# A nanobody at the strands of a Theileria protein

Our target is a ribosomal protein/NADH dehydrogenase domain-containing protein from the parasite Theileria orientalis, and the sequence may cover just one of its domains.

Here is the target: MIHPRRLDRIIHASPLSLKYISKVTLRFSNENKLAKSFVRDYFPLMAHENPHIQFHNKCVENKPEHCVIHLEDGSSRVFNLRFYLYPQQLMQRILDLNDD

Here is our starting nanobody: QVQLVESGGGLVQAGGSLRLSCAASGRTDSIYLMGWFRQAQGKEREFVATILGGFDDTYYTNSVKGRFTISRDDATNTVYLQMNSLKPEDTAIYYCAAYKKFREISTSDPSDVDYWGQGTQVTVSS

Predicted structure:
Amino acid sequence: MIHPRRLDRIIHASPLSLKYISKVTLRFSNENKLAKSFVRDYFPLMAHENPHIQFHNKCVENKPEHCVIHLEDGSSRVFNLRFYLYPQQLMQRILDLNDD
Amino acid sequence: QVQLVESGGGLVQAGGSLRLSCAASGRTDSIYLMGWFRQAQGKEREFVATILGGFDDTYYTNSVKGRFTISRDDATNTVYLQMNSLKPEDTAIYYCAAYKKFREISTSDPSDVDYWGQGTQVTVSS
């Protein structure tokens, strides 16, 4: 697992190529610090050099919290936010989707 | 422990509409997502649509966007697929699918589905 500041340095050394992603959707409660950090720190990094990606986030209460990565082939990957402790874990898994 | 029962399939002319229903019973509190897959003869089962927890959490395969609408009635644990502007290419057996607690799922991977319905035939004539 890469520390968030190390991941940021790696990304800024070489822009992310996220051509396989069409949209990112995040649903979380106002109390979810991981999701808030992910929006604050990683949405801008993903958007850099990837103008085709649409970003949507919504605050929800008493509903399942998830991140959906919409792929260019029309499929999606749905991540249950309860299984992630740190936002870099989620980001690393999203980056790994290119190798799936 | 969860049973899914589809209904609403049938024969329809191209350009027509059908509404599929899927009623869930049993331990429905364990269900996280519900959706629809379809399987045309000689092809693999493919993702059509999925819904999570409300009207605005719907996802569709590209070929049905704008024509199909998935919806859910939480009071009756029933999921619907409104299929409009039907094409012969939509001919398939349509299966209701449900996912229980998960870490990660792919909508393109039927093996992630925990519960399947029996399927309902939709036939679109030209």
């Amino acid at each position: 697992m890469i520390h968030p500041r190390r991941l940021d340095r790696i990304i800024h050394a070489s822009p992310l190529s996220l051509k396989y992603i069409s949209k990112v959707t995040l649903r979380f409660s106002n109390e979810n610090k991981l999701a808030k950090s992910f929006v604050r720190d990683y949405f801008p990094l993903m958007a850099h050099e990837n103008p085709h990606i649409q970003f949507h986030n919504k605050c929800v209460e008493n509903k399942p919290e998830h991140c959906v990565i919409h792929l260019e082939d029309g499929s999606s990957r749905v991540f249950n936010l309860r299984f992630y402790l740190y936002p870099q874990q989620l980001m690393q898994r999203i980056l790994d989707l290119n190798d799936d | 422990q969860v049973q899914l029962v589809e209904s609403g399939g049938g024969l329809v002319q191209a350009g027509g509409s059908l509404r599929l229903s899927c009623a869930a019973s049993g331990r429905t509190d364990s269900i996280y997502l519900m959706g629809w897959f379809r399987q045309a003869q000689g092809k693999e089962r493919e993702f059509v649509a999925t819904i999570l927890g409300g009207f605005d959490d719907t996802y569709y395969t590209n070929s049905v966007k704008g024509r199909f609408t998935i919806s859910r009635d939480d009071a009756t644990n029933t999921v619907y697929l409104q299929m409009n502007s039907l094409k012969p290419e939509d001919t398939a057996i349509y299966y209701c699918a449900a996912y229980k607690k998960f870490r990660e799922i792919s909508t393109s991977d039927p093996s992630d589905v925990d519960y399947w319905g029996q399927g309902t035939q939709v036939t679109v004539s030209s």

The site centers on the target's strands, including the stretch from Gly74 to Asn80, with loops and helices around them. The nanobody lays CDR3 along that stretch, while CDR1 and CDR2 meet the neighboring surface. Numbering is sequential along each chain and follows no antibody scheme.

All the structures and binding effects we discuss are computed, and none has been tested experimentally. Every mutation is in the nanobody, and each mutant is built from the best design so far and compared with it.

## The CDR2 and CDR3 contacts

We begin with Leu52Ala, and the predicted outcome for binding is a large loss. Leu52, in CDR2, packs against the target's His66. With alanine there, no reliable binding pose emerges, so we can only infer that the loop needs the bulk of leucine.

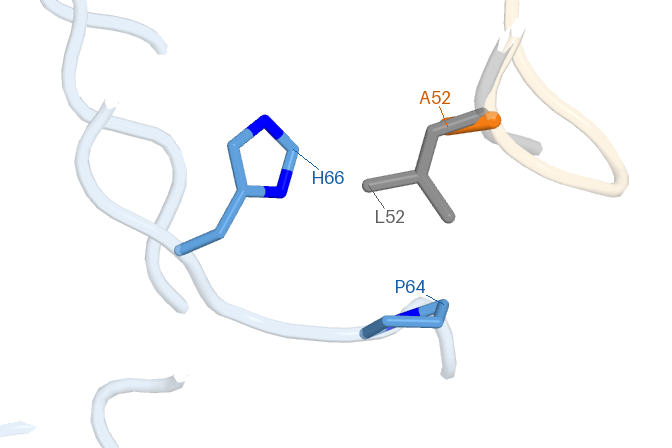
Leu52Ala, overlaid on the earlier pose near Pro64 and His66, with the old side chain gray, the new one orange and target residues blue. Throughout, dashed lines are the polar contacts of just the one model drawn; the text counts only contacts that most of the models share.

Ile105Lys, in CDR3, is likely a setback. Isoleucine both packs on the target's Val78 and shares a backbone hydrogen bond with it. Lysine keeps the bond but loses the packing, and the binder's Glu104 stops packing on the target's Arg93. A flexible, charged side chain is probably a poor neighbor for valine.

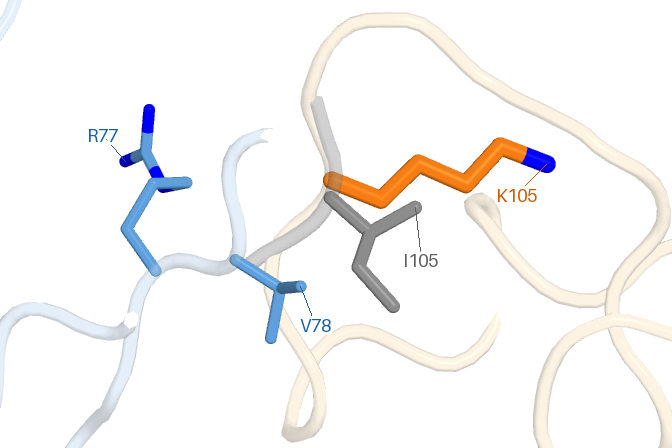
Ile105Lys beside the target's Arg77 and Val78.

Next door, the Glu104Gln mutant is predicted to bind less well than the best design so far. Glutamate forms salt bridges with the target's Arg77 and Arg93. Glutamine still packs on the target's Phe79 and hydrogen bonds to Arg93, but it cannot pair charges. Those salt bridges seem to outweigh any repulsion from the target's nearby Asp100.

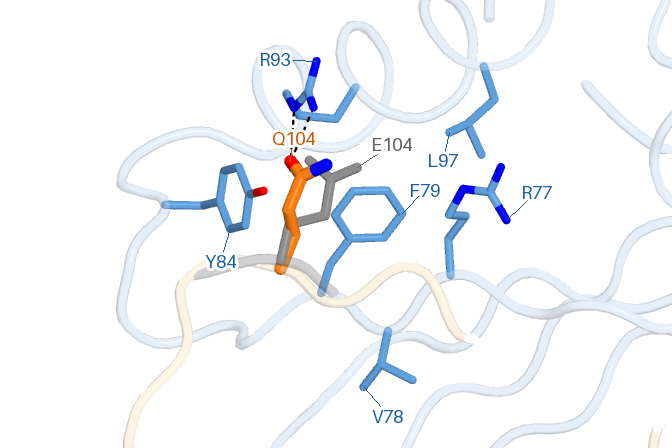
Glu104Gln among target residues including Arg77, Phe79 and Arg93.

For Thr107Val, the computed outcome is a loss. Valine has nearly the shape of threonine, and it preserves the packing and backbone pairing with the target's Ser76. What disappears is the side-chain hydrogen bond to that serine's backbone, along with the binder's Glu104 packing on the target's Arg93. The hydroxyl appears to matter.

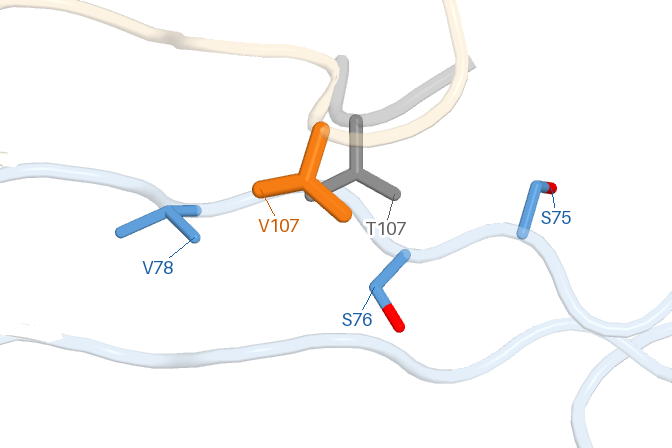
Thr107Val near the target's Ser75, Ser76 and Val78.

## CDR1 and the neighboring loops

Tyr32Arg is likely a major setback. This CDR1 tyrosine rests against the target's Pro64 and Asn80, and the arginine mutant has no dependable pose. Aromatic rings pack well on proline, so losing the ring may contribute, as may adding a charge.

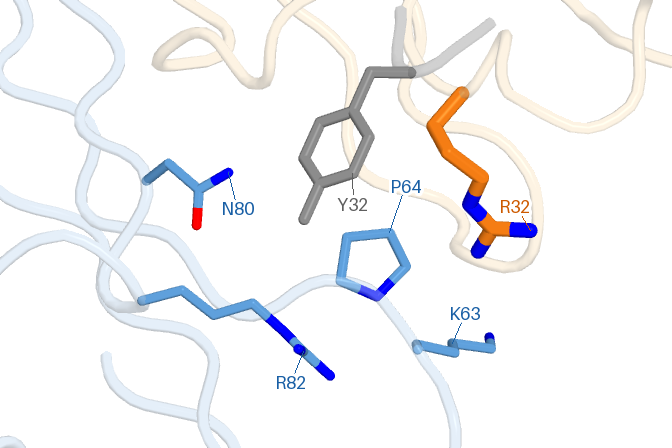
Tyr32Arg, overlaid on the earlier pose near the target's Lys63, Pro64, Asn80 and Arg82.

Now we combine Leu52Tyr, Asp57His and Ile105Trp, and modeled binding is far inferior. Larger rings replace the side chains that pack on the target's His66 and Val78, and we remove the aspartate that forms a salt bridge with its Arg27. Crowding and lost charge pairing are both plausible, but the pose is uncertain and we cannot blame any single mutation.

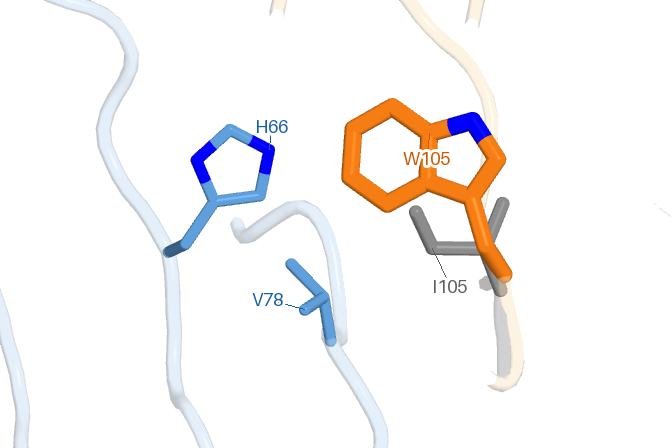
Ile105Trp with the target's His66 and Val78.

## Across the target's strands

With Tyr59Asn, in CDR2, the predicted outcome is a gain. Tyrosine packs on the target's Val68 and His70, whereas the smaller asparagine hydrogen bonds to its His70 and Ser76. This spot seems to suit a compact polar group, even though the binder's Glu104 and Ile105 lose some packing. We carry Asn59 forward.

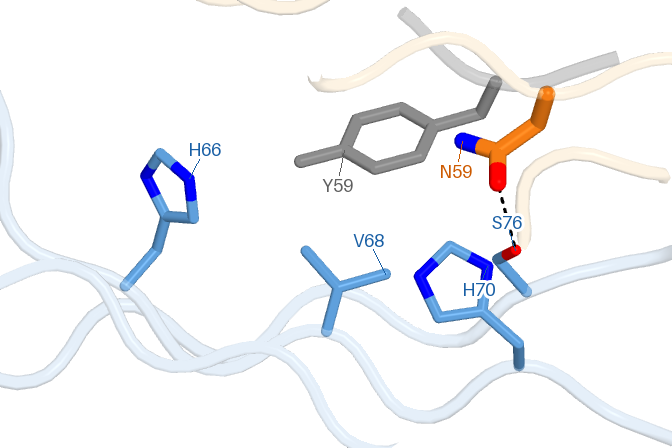
Tyr59Asn near the target's His66, Val68, His70 and Ser76.

Back in CDR3, Ser106Leu is likely a serious setback. Serine lies against the target's Arg77, but leucine packs on its Val78 and takes up a backbone hydrogen bond there. Meanwhile, the backbone bond to the target's Asn80 passes from the binder's Arg103 to Glu104. It looks as though the loop has slipped by a residue along the strand.

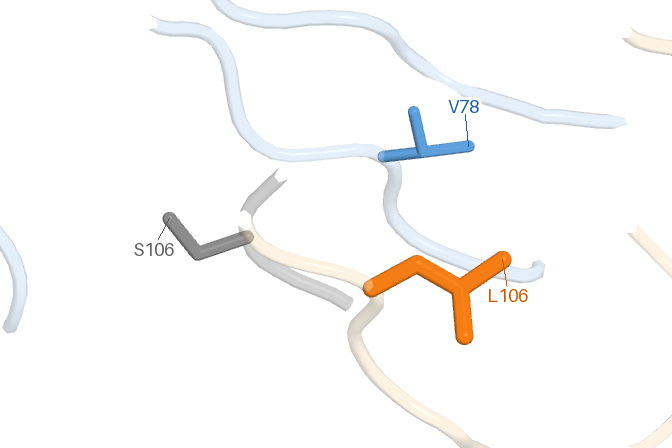
Ser106Leu by the target's Val78, with the old binder overlaid on the new pose.

The Gly53Val mutant is predicted to bind better than the best design so far. Neither glycine nor valine makes a lasting target contact at this CDR2 position. Elsewhere, though, the binder's Tyr32 gains packing on the target's Val78, and its Phe55 on the target's Pro64. Valine may help indirectly by shaping or stiffening the loop, and we keep it.

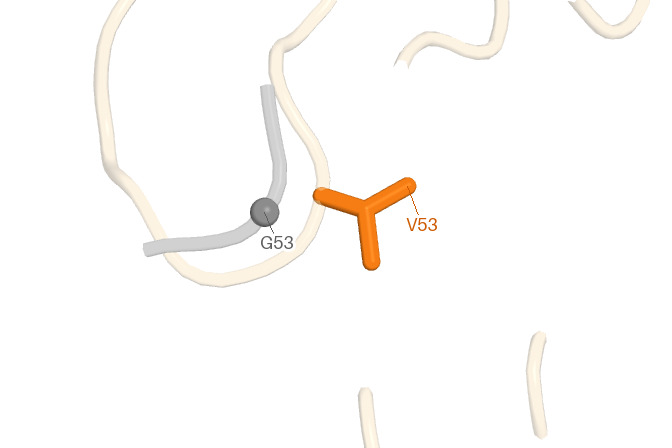
Gly53Val, with no target residue close enough to be drawn.

With Val53 in place we revisit Ser106Leu, and the computed outcome is again a large loss. Here serine hydrogen bonds to the target's Arg77 as well as packing on it. Leucine gives up both, the backbone pairing shifts as before, and the binder's Asn59 loses its bond to the target's His70. The recurrence suggests that the small serine helps keep CDR3 aligned.

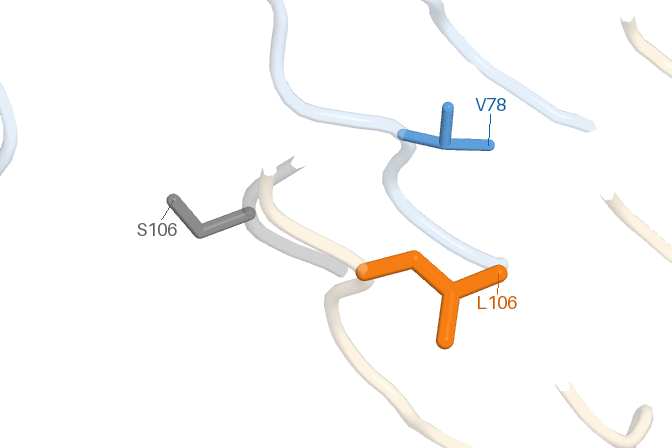
Ser106Leu in the Val53 design, by the target's Val78, with the old binder overlaid on the new pose.

Thr107Tyr is likely a severe setback. Threonine now hydrogen bonds to both the backbone and the side chain of the target's Ser76, while the tyrosine mutant yields no convincing pose. Tyrosine has a hydroxyl too, but at the end of a large ring. Together with the valine result, this suggests the position needs a hydroxyl close to the backbone.

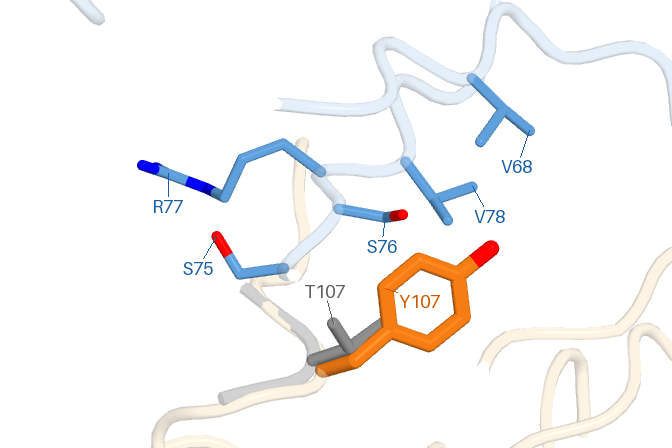
Thr107Tyr near the target's Val68, Ser75, Ser76, Arg77 and Val78.

## Around the target's Pro64 and Asn80

Modeled binding for the Tyr32Met mutant is inferior to that of the best design so far. At this stage the tyrosine packs on the target's Pro64, His66 and Val78, and hydrogen bonds to His66. Methionine retains the packing on His66 and Val78 but loses the proline contact and the hydrogen bond. Like arginine, it apparently cannot stand in for a ring with a hydroxyl.

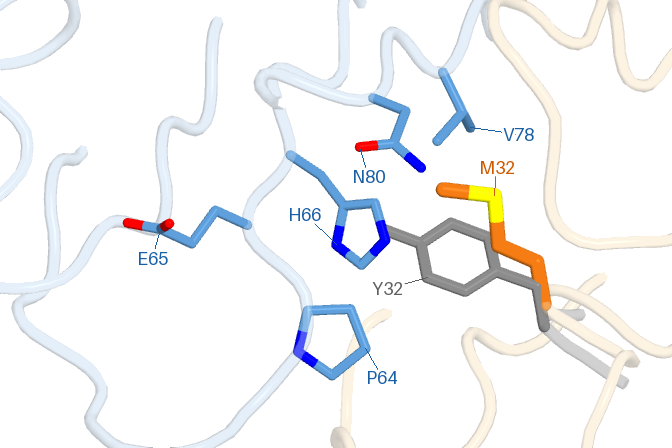
Tyr32Met near target residues including Pro64, His66 and Val78.

For Phe102Tyr, the predicted outcome is a wash. Either ring at this CDR3 position only grazes the target's Asn80 and Phe83, so the added hydroxyl seems to have little to do. The binder's Arg103 picks up packing on the target's Tyr84, with no clear benefit, and we stay with phenylalanine.

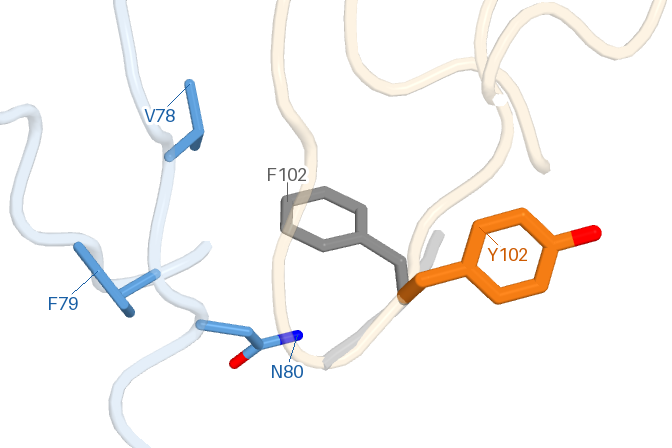
Phe102Tyr near the target's Val78, Phe79 and Asn80.

Asp29Ser in CDR1, together with Tyr99Arg and Lys101Tyr in CDR3, is likely an improvement. None of the old side chains holds a steady target contact at this point, and neither does Ser29 or Arg99. Tyr101, however, packs on the target's Pro64, Asn80, Arg82 and Phe83.

The binder's Tyr32 also gains a hydrogen bond to the target's Asn80, and framework Phe47 meets the target's Gly74 and Ser75, while Leu52 and Asn59 each give up a contact. The new ring is a tempting explanation, but these mutations arrive together and we cannot divide the credit. We carry all three forward.

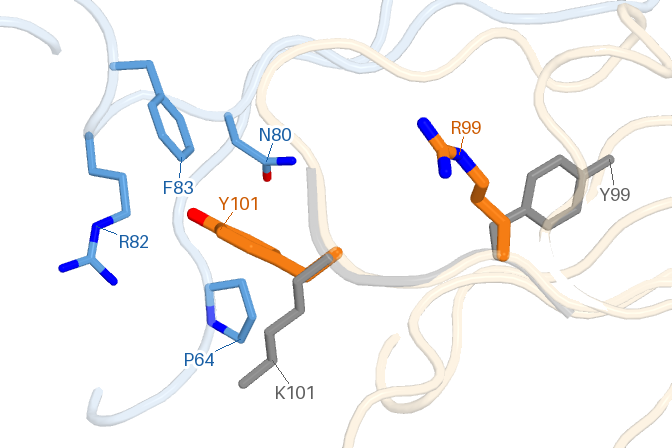
Lys101Tyr and Tyr99Arg, with the target's Pro64, Asn80, Arg82 and Phe83.

## CDR2 beside the target's Arg27

The Phe55Gln mutant is predicted to bind far less well than the best design so far. Phenylalanine packs against the target's Arg27, Lys63, Pro64 and His66. Glutamine keeps much of that contact but trades packing on the proline for a hydrogen bond to its backbone. Farther away, Tyr32 loses its bond to the target's Asn80 and Phe47 loses its packing. New polar contacts evidently do not make up for a broad, flat ring.

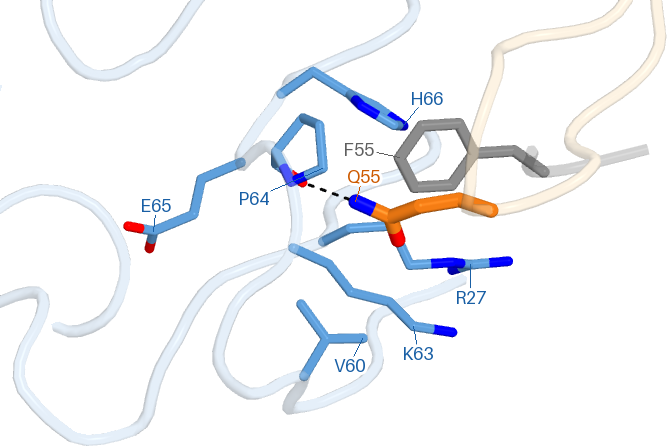
Phe55Gln among target residues including Arg27, Lys63, Pro64 and His66.

For Phe55Glu, the computed outcome is a large loss. Glutamate forms a salt bridge with the target's Arg27 and a hydrogen bond to its His66, but packs only on Arg27. The binder's Asp57 loses its own salt bridge to that arginine, perhaps through competition, and the hydrogen bonds from Gly54 to the target's Lys63 and from Tyr32 to its Asn80 disappear. Both polar replacements point to the value of aromatic packing here.

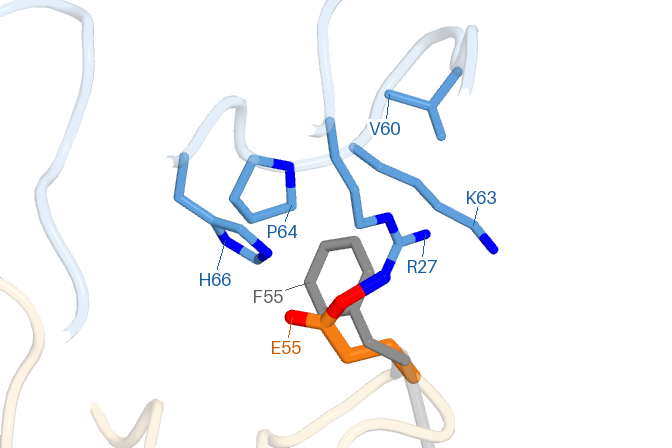
Phe55Glu near target residues including Arg27, Lys63, Pro64 and His66.

## What this surface asks of a binder

The best design overall carries Asp29Ser, Gly53Val, Tyr59Asn, Tyr99Arg and Lys101Tyr. It is predicted to bind far better than the starting nanobody, and its interface is modeled with confidence.

Here is its sequence: QVQLVESGGGLVQAGGSLRLSCAASGRTSSIYLMGWFRQAQGKEREFVATILVGFDDTNYTNSVKGRFTISRDDATNTVYLQMNSLKPEDTAIYYCAARKYFREISTSDPSDVDYWGQGTQVTVSS

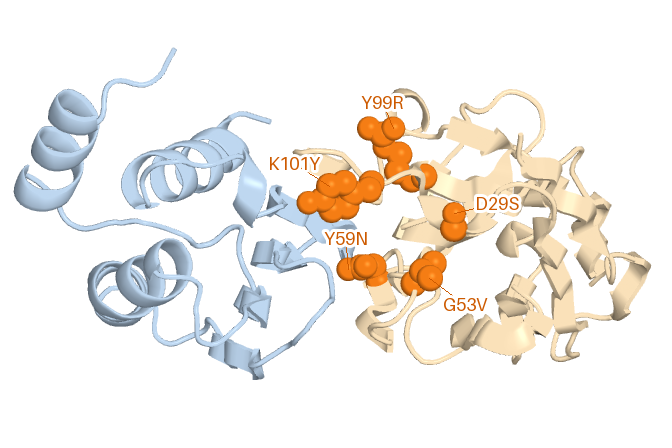
The final complex, with the target pale blue, the binder pale orange and side chains that differ from the start shown as orange spheres.

The predictions favor a CDR3 held in register, with the backbones of Arg103, Ile105 and Thr107 paired to the target's Asn80, Val78 and Ser76. Along that run they favor a negative charge at 104 for the target's Arg77 and Arg93, isoleucine at 105, a small serine at 106, and threonine's hydroxyl at 107.

Around the target's Pro64 they favor aromatic rings: Tyr32, Phe55 and, with less certainty, Tyr101. In CDR2 they favor leucine over alanine at 52, valine over glycine at 53, and a compact hydrogen-bonding asparagine at 59. Asp57 pairs with the target's Arg27, though it is never tested alone, and position 102 accepts phenylalanine or tyrosine.

The changes to avoid, by these predictions, are adding bulk at 106 or 107, neutralizing 104, putting lysine at 105, and trading the rings at 32 and 55 for flexible side chains, even when those offer new hydrogen bonds or a salt bridge.